Designing a minibinder for an alkaline-shock protein

The target is an alkaline-shock protein from Alicyclobacillaceae, or possibly one domain of it. Its site combines an exposed strand edge, a loop bearing a phenylalanine, and a largely nonpolar helical surface bordered by acidic residues.

Target sequence: MATTITSEFGKITIADDVIATAAGMAALDCYGLAGMAPRRAMRDGISTLLNRENPGRGVDVRSTGEGLTVDLSIVVSYGTRIPEVAANLREKVSYTLREIFGIETERINISVQGVKVLGDR

Starting binder, 65 residues: NNYIRFNIPFPLKRKGMSIYKPIEIEVNEDSKEAEKLIELAEEIKQSDDSEKIFKKYIKLFKKSQ

A model of the two together, with the target as the first chain:
């Protein structure tokens, strides 16, 4: 699947995998995010974080007509307020996709798969 | 219509890591902005700062039309 931008000048085609990778990398810069999680259920959180691998694997991108839906699977840091993390994450991802690719997002869904407890616990 | 297709290896960068992902673009050779768009597309392939150049491409590409 891909997002296509068309004009009288031609076409730009951006695969879902490219969008997912950009979204995952943007998400990792947000406060309160311990990392991206695989799109399957997390059990221990810390051992399966995608910080060193392509973070796009924790992101699912769906194009619906002219709208783009982005599903983010995340692990939050212990002691953070999840609603604030989610709001900041939506804003950061939306801004990043607009700035890099000129793409507007219709919906950003966030799934909190776990909480990372600092290594001293 | 006559189109030129480019497969641009686009760098997505984070803290000492770059992940390259292909973006496919097609330029309608018969359009009046074709020469500039082709020039920008070639510059993206050669530049270390291809994100900024791609922004210019998209701005021109979306110019109204």
């Amino acid at each position: 699947m891909a997002t296509t931008i068309t004009s009288e000048f031609g076409k730009i085609t951006i695969a879902d995998d490219v969008i997912a990778t950009a979204a995952g990398m943007a998400a990792l810069d947000c406060y309160g995010l311990a990392g991206m999680a695989p799109r399957r259920a997390m059990r221990d959180g810390i051992s399966t974080l995608l910080n060193r691998e392509n973070p796009g694997r924790g992101v699912d991108v769906r194009s619906t007509g002219e709208g783009l839906t982005v599903d983010l699977s995340i692990v939050v840091s212990y002691g953070t307020r999840i609603p604030e993390v989610a709001a900041n994450l939506r804003e950061k991802v939306s801004y990043t996709l607009r700035e890099i690719f000129g793409i507007e997002t219709e919906r950003i869904n966030i799934s909190v798969q776990g909480v990372k407890v600092l290594g001293d616990r | 219509n006559n189109y030129i297709r480019f497969n641009i290896p686009f760098p997505l960068k984070r803290k000492g890591m770059s992940i390259y992902k292909p973006i496919e673009i097609e330029v309608n050779e018969d359009s009046k902005e074709a020469e500039k768009l082709i020039e920008l597309a070639e510059e993206i392939k050669q530049s270390d700062d291809s994100e900024k150049i791609f922004k210019k491409y998209i701005k021109l590409f979306k110019k109204s039309q």

All structures and binding effects described here are computed, not measured. Mutations are always in the binder, and each mutant is made from and compared with the reference, the best design so far.

What follows from P22M, I25V and V27K in the binder's second strand? I25 rests against target I12, while P22 and V27 graze target V18 and F9, respectively.

Prediction: The mutant comes out far behind and cannot be placed reliably on the target. The mutations may disturb the strand that pairs with the target's edge, but their effects cannot be separated.

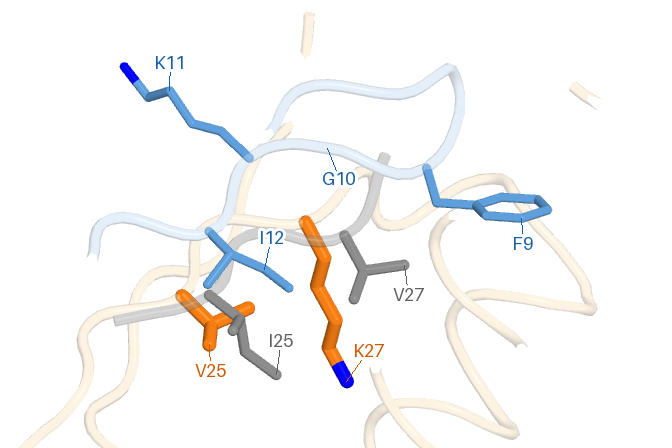
I25V and V27K near target F9 and I12, with old side chains gray, new ones orange and target residues blue. Dashes in these pictures mark polar contacts in a single prediction; some don't hold up in repeat predictions, and the text doesn't count them.

How do R14S and F61W fare? R14, in the first strand, touches target M25 and L28 and forms a salt bridge with D29. F61, in the second helix, nestles among target I5 to S7 and F9 to I12.

Prediction: Predicted binding is reduced. S14 hydrogen-bonds to target D29 and W61 keeps most contacts, but binder N28 and S31 lose contacts with target E8 and F9. The larger ring may crowd that loop, though serine could also contribute.

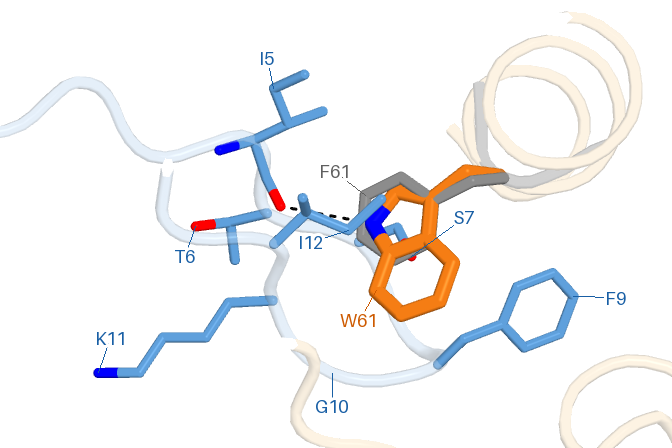
F61W among target I5, S7, F9 and I12.

What about L12I and E24L? L12, in the first strand, lies against target T21, A22 and M25. E24, in the second, pairs its backbone with target T13.

Prediction: The pair is predicted to boost binding, and this mutant becomes the reference. Binder I12 keeps the same partners, while L24 adds packing against target T13 to the backbone bond. That packing may reinforce the strand pairing, although neither mutation is tested alone.

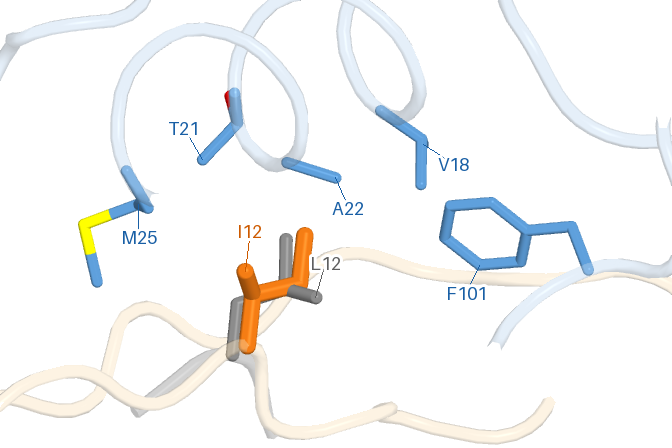
L12I beside target T21, A22 and M25.

What happens with I12L and F61V? Binder I12 contacts target T21, A22 and M25, and F61 sits against the target's turn between I5 and I12.

Prediction: Predicted binding is essentially unchanged, so the reference stays. L12 meets the same residues. V61 loses the ring's packing but keeps a backbone hydrogen bond to target S7, and new bonds from binder S64 to target S7 and E8 may compensate.

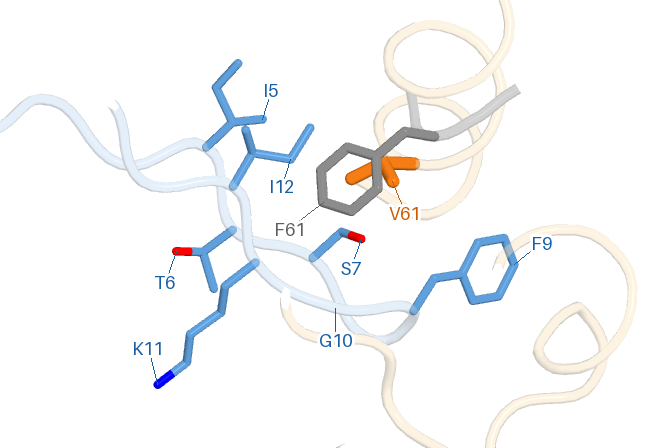
F61V near target I5, S7, F9 and I12.

Do E26Y and K63Q change the picture? E26, in the second strand, shares a backbone hydrogen bond with target K11, and K63, in the second helix, brushes target F9.

Prediction: The mutant comes out about level and is set aside. Y26 keeps the bond and leans on target K11, Q63 has no lasting contact, and packing on target T13 and E99 is lost. Small gains and losses may cancel.

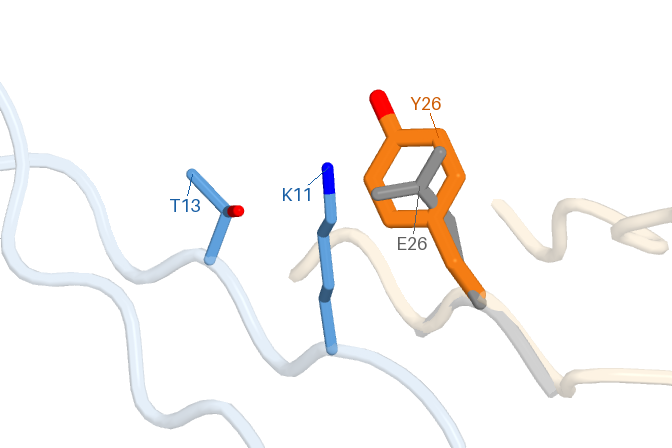
E26Y beside target K11 and T13.

Where do K13A and E26I lead? K13, in the first strand, only skims target M25, while E26 pairs with the backbone of target K11.

Prediction: This mutant is predicted to bind worse. Both positions keep their contacts. Elsewhere, binder M17 leaves target M25 while contacts with target P55 and I12 appear, so the contacts offer no clear explanation.

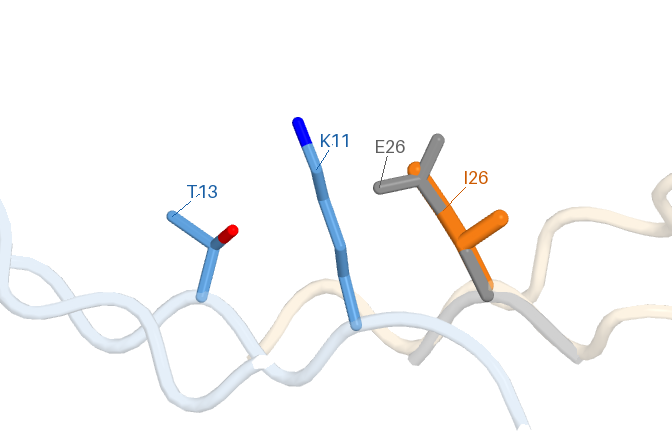
E26I beside target K11 and T13.

What is the effect of I12L, R14I and E51Q? Binder I12 meets target T21, A22 and M25. R14 engages target M25, L28 and D29, close to the like charge of R52. E51, in the second helix, touches target I100.

Prediction: Predicted binding holds about steady, and the reference is retained. L12 also reaches target I100 and F101, I14 lies against target M25, A26 and D29, and Q51 nearly loses contact. Binder K15 takes over the salt bridge to target D29, perhaps covering for the arginine.

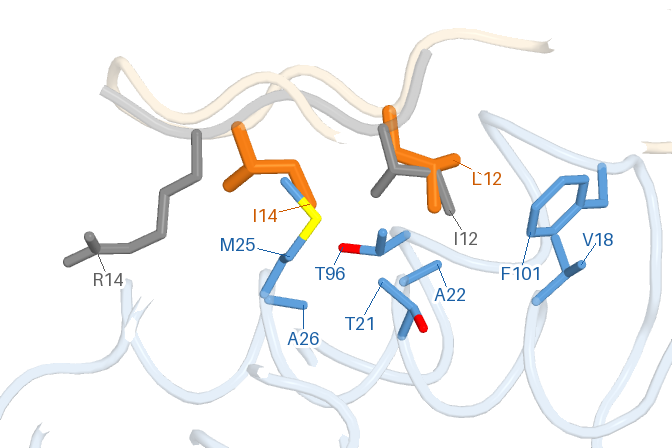
I12L and R14I against target A22, M25, A26 and F101.

How does the second helix respond to F61L and S64G? F61 occupies the target's turn between I5 and I12, and S64 lightly touches target E8 and F9.

Prediction: Predicted binding is improved, and both mutations are carried forward. L61 retains packing against target I5, S7, F9, G10 and I12. G64 forms a backbone hydrogen bond with target E8, and binder Q65 gains target T6 and S7. The smaller side chains plausibly let the helix end settle closer.

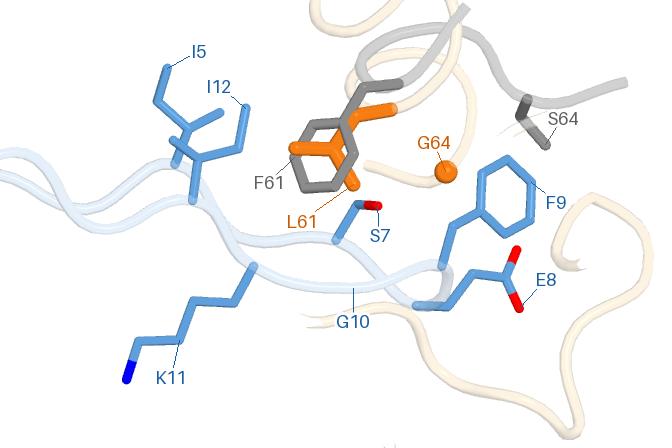
F61L and S64G near target S7, E8, F9 and I12.

What do R14I and I19M do? R14 touches target M25, bonds to the backbone of L28 and pairs its charge with D29. I19, in the second strand, contacts target T21, M25 and N54.

Prediction: The mutant is predicted to bind about as well, and is not adopted. I14 meets target M25, A26 and D29, and M19 meets target T21, M25 and P55. Nonpolar packing may make up for the lost salt bridge.

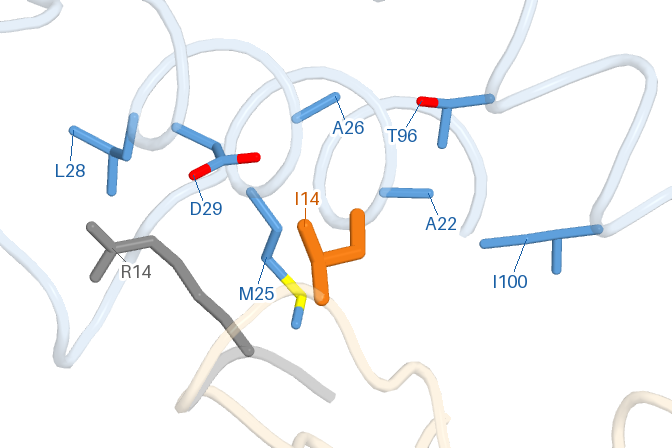
R14I near target M25, A26, L28 and D29.

What comes of F10W and I23W? F10, in the first strand, lies on target I100 and F101, and I23, in the second, on target V18 and F101.

Prediction: The pair is predicted to diminish binding sharply, and no dependable bound arrangement emerges. Two tryptophans beside target F101 probably exceed the available room, though either could be responsible.

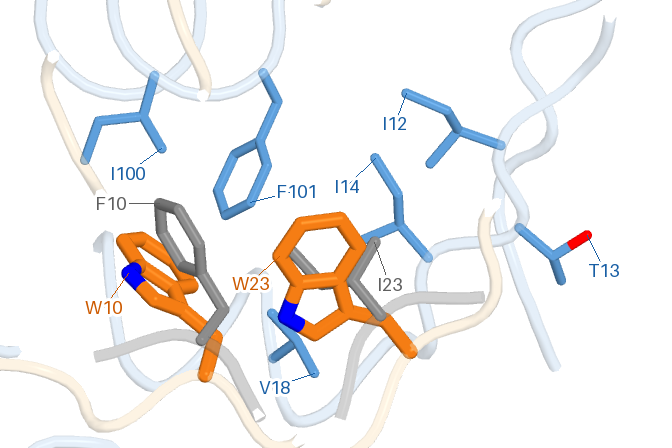
F10W and I23W around target V18, I100 and F101.

How do I12Y and K13D compare with the reference? Binder I12 rests on target T21, A22 and M25, and K13 makes glancing contact with target M25.

Prediction: Predicted binding is about the same, leaving the reference in place. Y12 spans target A22, M25, T96, I100 and F101, while D13 stays peripheral. Binder F10 trades target I100 for V18, T21 and A22, suggesting that packing is redistributed with no net gain.

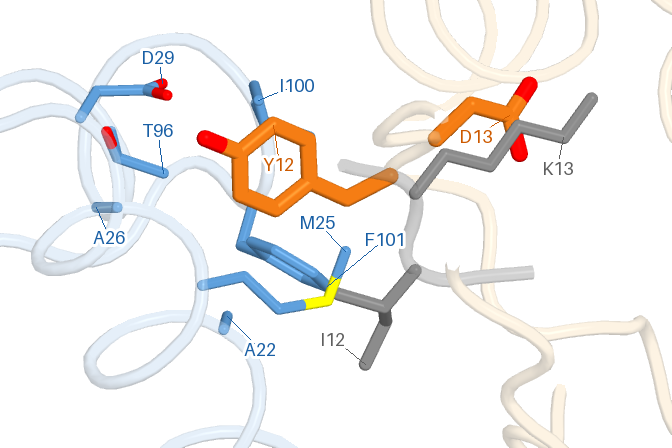
I12Y and K13D near target M25, T96, I100 and F101.

What results from R14G, K15G and I58L? R14 engages target M25, L28 and D29, and K15, in the adjoining loop, has no stable partner. I58, in the second helix, touches target F101.

Prediction: The mutant comes out ahead in the prediction and is the new reference. G14 makes little contact, but the G15 backbone hydrogen-bonds to target D29 and R52, and L58 reaches both target I12 and F101. A more pliable turn, fuller nonpolar packing or both could be responsible.

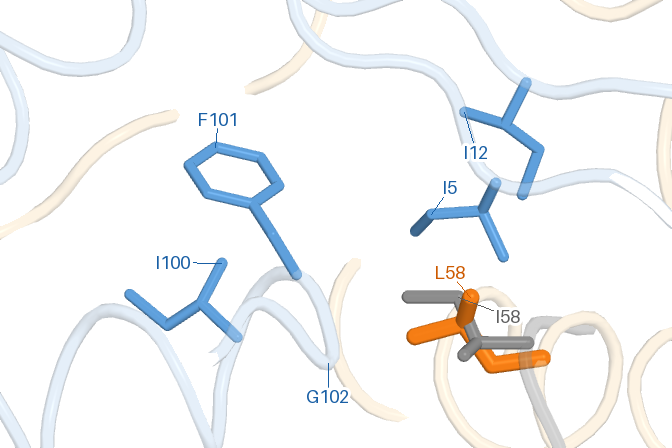
I58L near target I12 and F101.

What about K13V, G14I and G15Y? K13 and G14 sit loosely by target M25, and the G15 backbone bonds to target D29 and R52.

Prediction: These mutations are predicted to impair binding. V13 stays marginal, I14 contacts target M25, A26 and I100, and Y15 rests on target D29 without the backbone bonds. Tyrosine may suit this turn poorly, but its effect is not isolated.

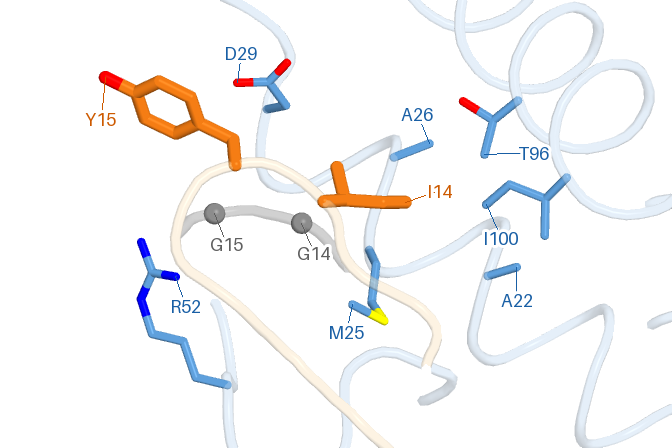
G14I and G15Y near target M25, D29 and R52.

How do I38M and K62R fare? I38, in the first helix, has no persistent target contact. K62, in the second, hydrogen-bonds to the backbone of target G102.

Prediction: Predicted binding hardly moves, and the reference stands. M38 remains off the interface and R62 keeps the bond, probably because either basic side chain can donate it.

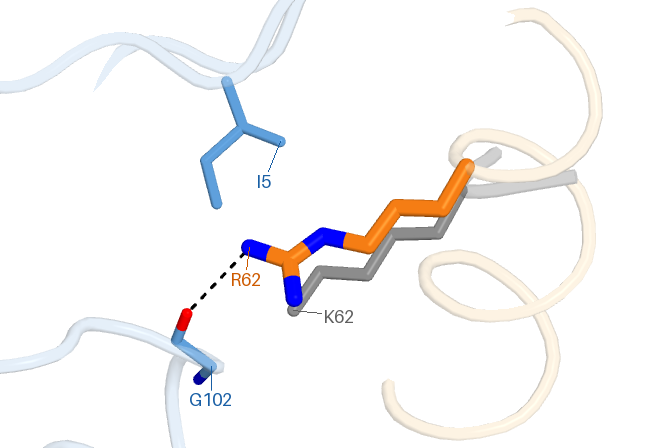
K62R beside target I5 and G102.

What follows from G14I and K63R? G14 has only faint contact with target M25, L28 and D29, as does K63 with target F9.

Prediction: The mutant roughly ties in the prediction and is not kept. I14 gains target M25, A26 and I100, R63 remains marginal, and binder G15 loses its bonds to target D29 and R52. New packing may offset them, so their loss alone seems not to explain the setback in the G15Y mutant.

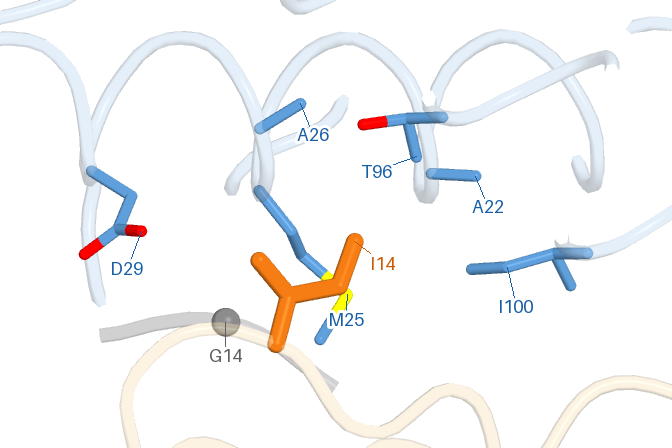
G14I near target M25, A26, D29 and I100.

What happens with I19L and G64T? I19 lies against target M25 and P55, and G64 bonds backbone to backbone with target E8.

Prediction: The mutant falls behind in the prediction. L19 keeps both partners, but T64 loses its hold and binder Q65 lets go of target T6 and S7. This suggests that the branched threonine hinders close approach of the helix end.

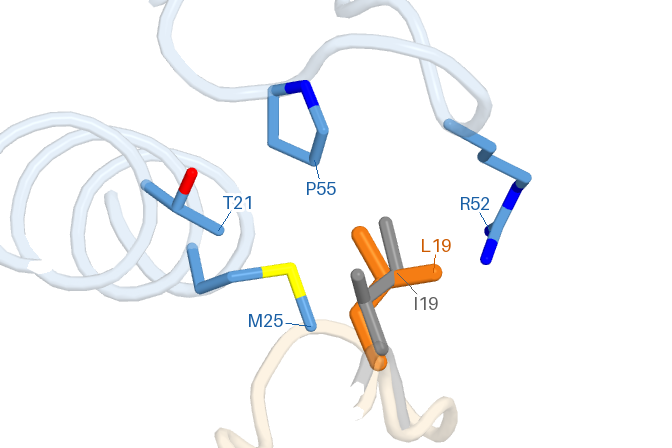
I19L beside target M25 and P55.

What do S31L and E33W bring? Both positions lie in the loop after the binder's second strand and touch target F9.

Prediction: Predicted binding is greatly reduced. Both new side chains still touch target F9, and L31 adds target E8, so the contacts do not explain the drop. Bulky nonpolar residues may distort this polar loop.

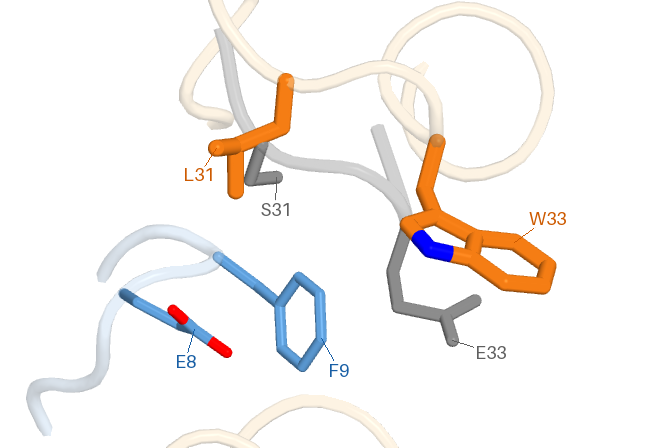
S31L and E33W beside target E8 and F9.

The best design overall carries L12I, R14G, K15G, E24L, I58L, F61L and S64G, and is predicted to bind far better than the starting binder.

Final sequence: NNYIRFNIPFPIKGGGMSIYKPILIEVNEDSKEAEKLIELAEEIKQSDDSEKIFKKYLKLLKKGQ

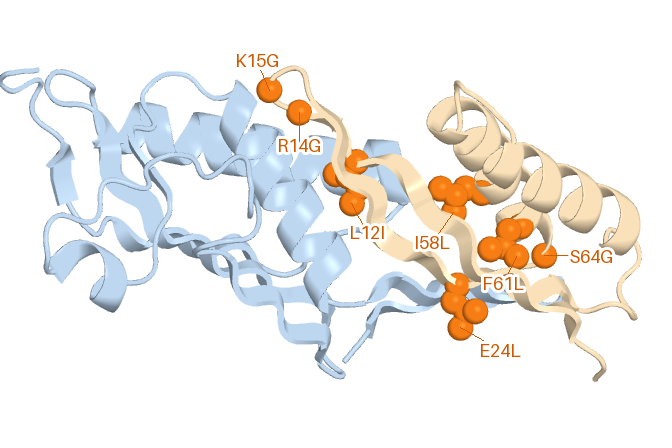
The final complex, with the target pale blue, the binder pale orange and side chains that differ from the start as orange spheres.

Against this target, the predictions favor strand pairing flanked by nonpolar packing. Binder positions 24, 26 and 28 form backbone bonds with target T13, K11 and F9, and leucine at 24 adds side-chain contact. Binder F10, I12, F54 and L58 together cover target A22, M25, I100, F101 and I12, with binder position 12 also accepting leucine or tyrosine in the combinations tried. At the rim, binder K21 and K55 form salt bridges with target D17 and E99, though neither is tested by mutation.

Where the binder's backbone approaches the target, the predictions favor modest side chains: leucine at 61 together with glycine at 64, and glycines at 14 and 15 alongside leucine at 58. Position 14 also tolerates isoleucine and appears not to need a salt bridge.

The predictions most strongly disfavor paired tryptophans at binder positions 10 and 23, bulky nonpolar residues at 31 and 33, and the strand combination P22M, I25V and V27K. Mutants containing W61, T64, Y15 or I26 also fall behind, although each has companion mutations that may share the blame.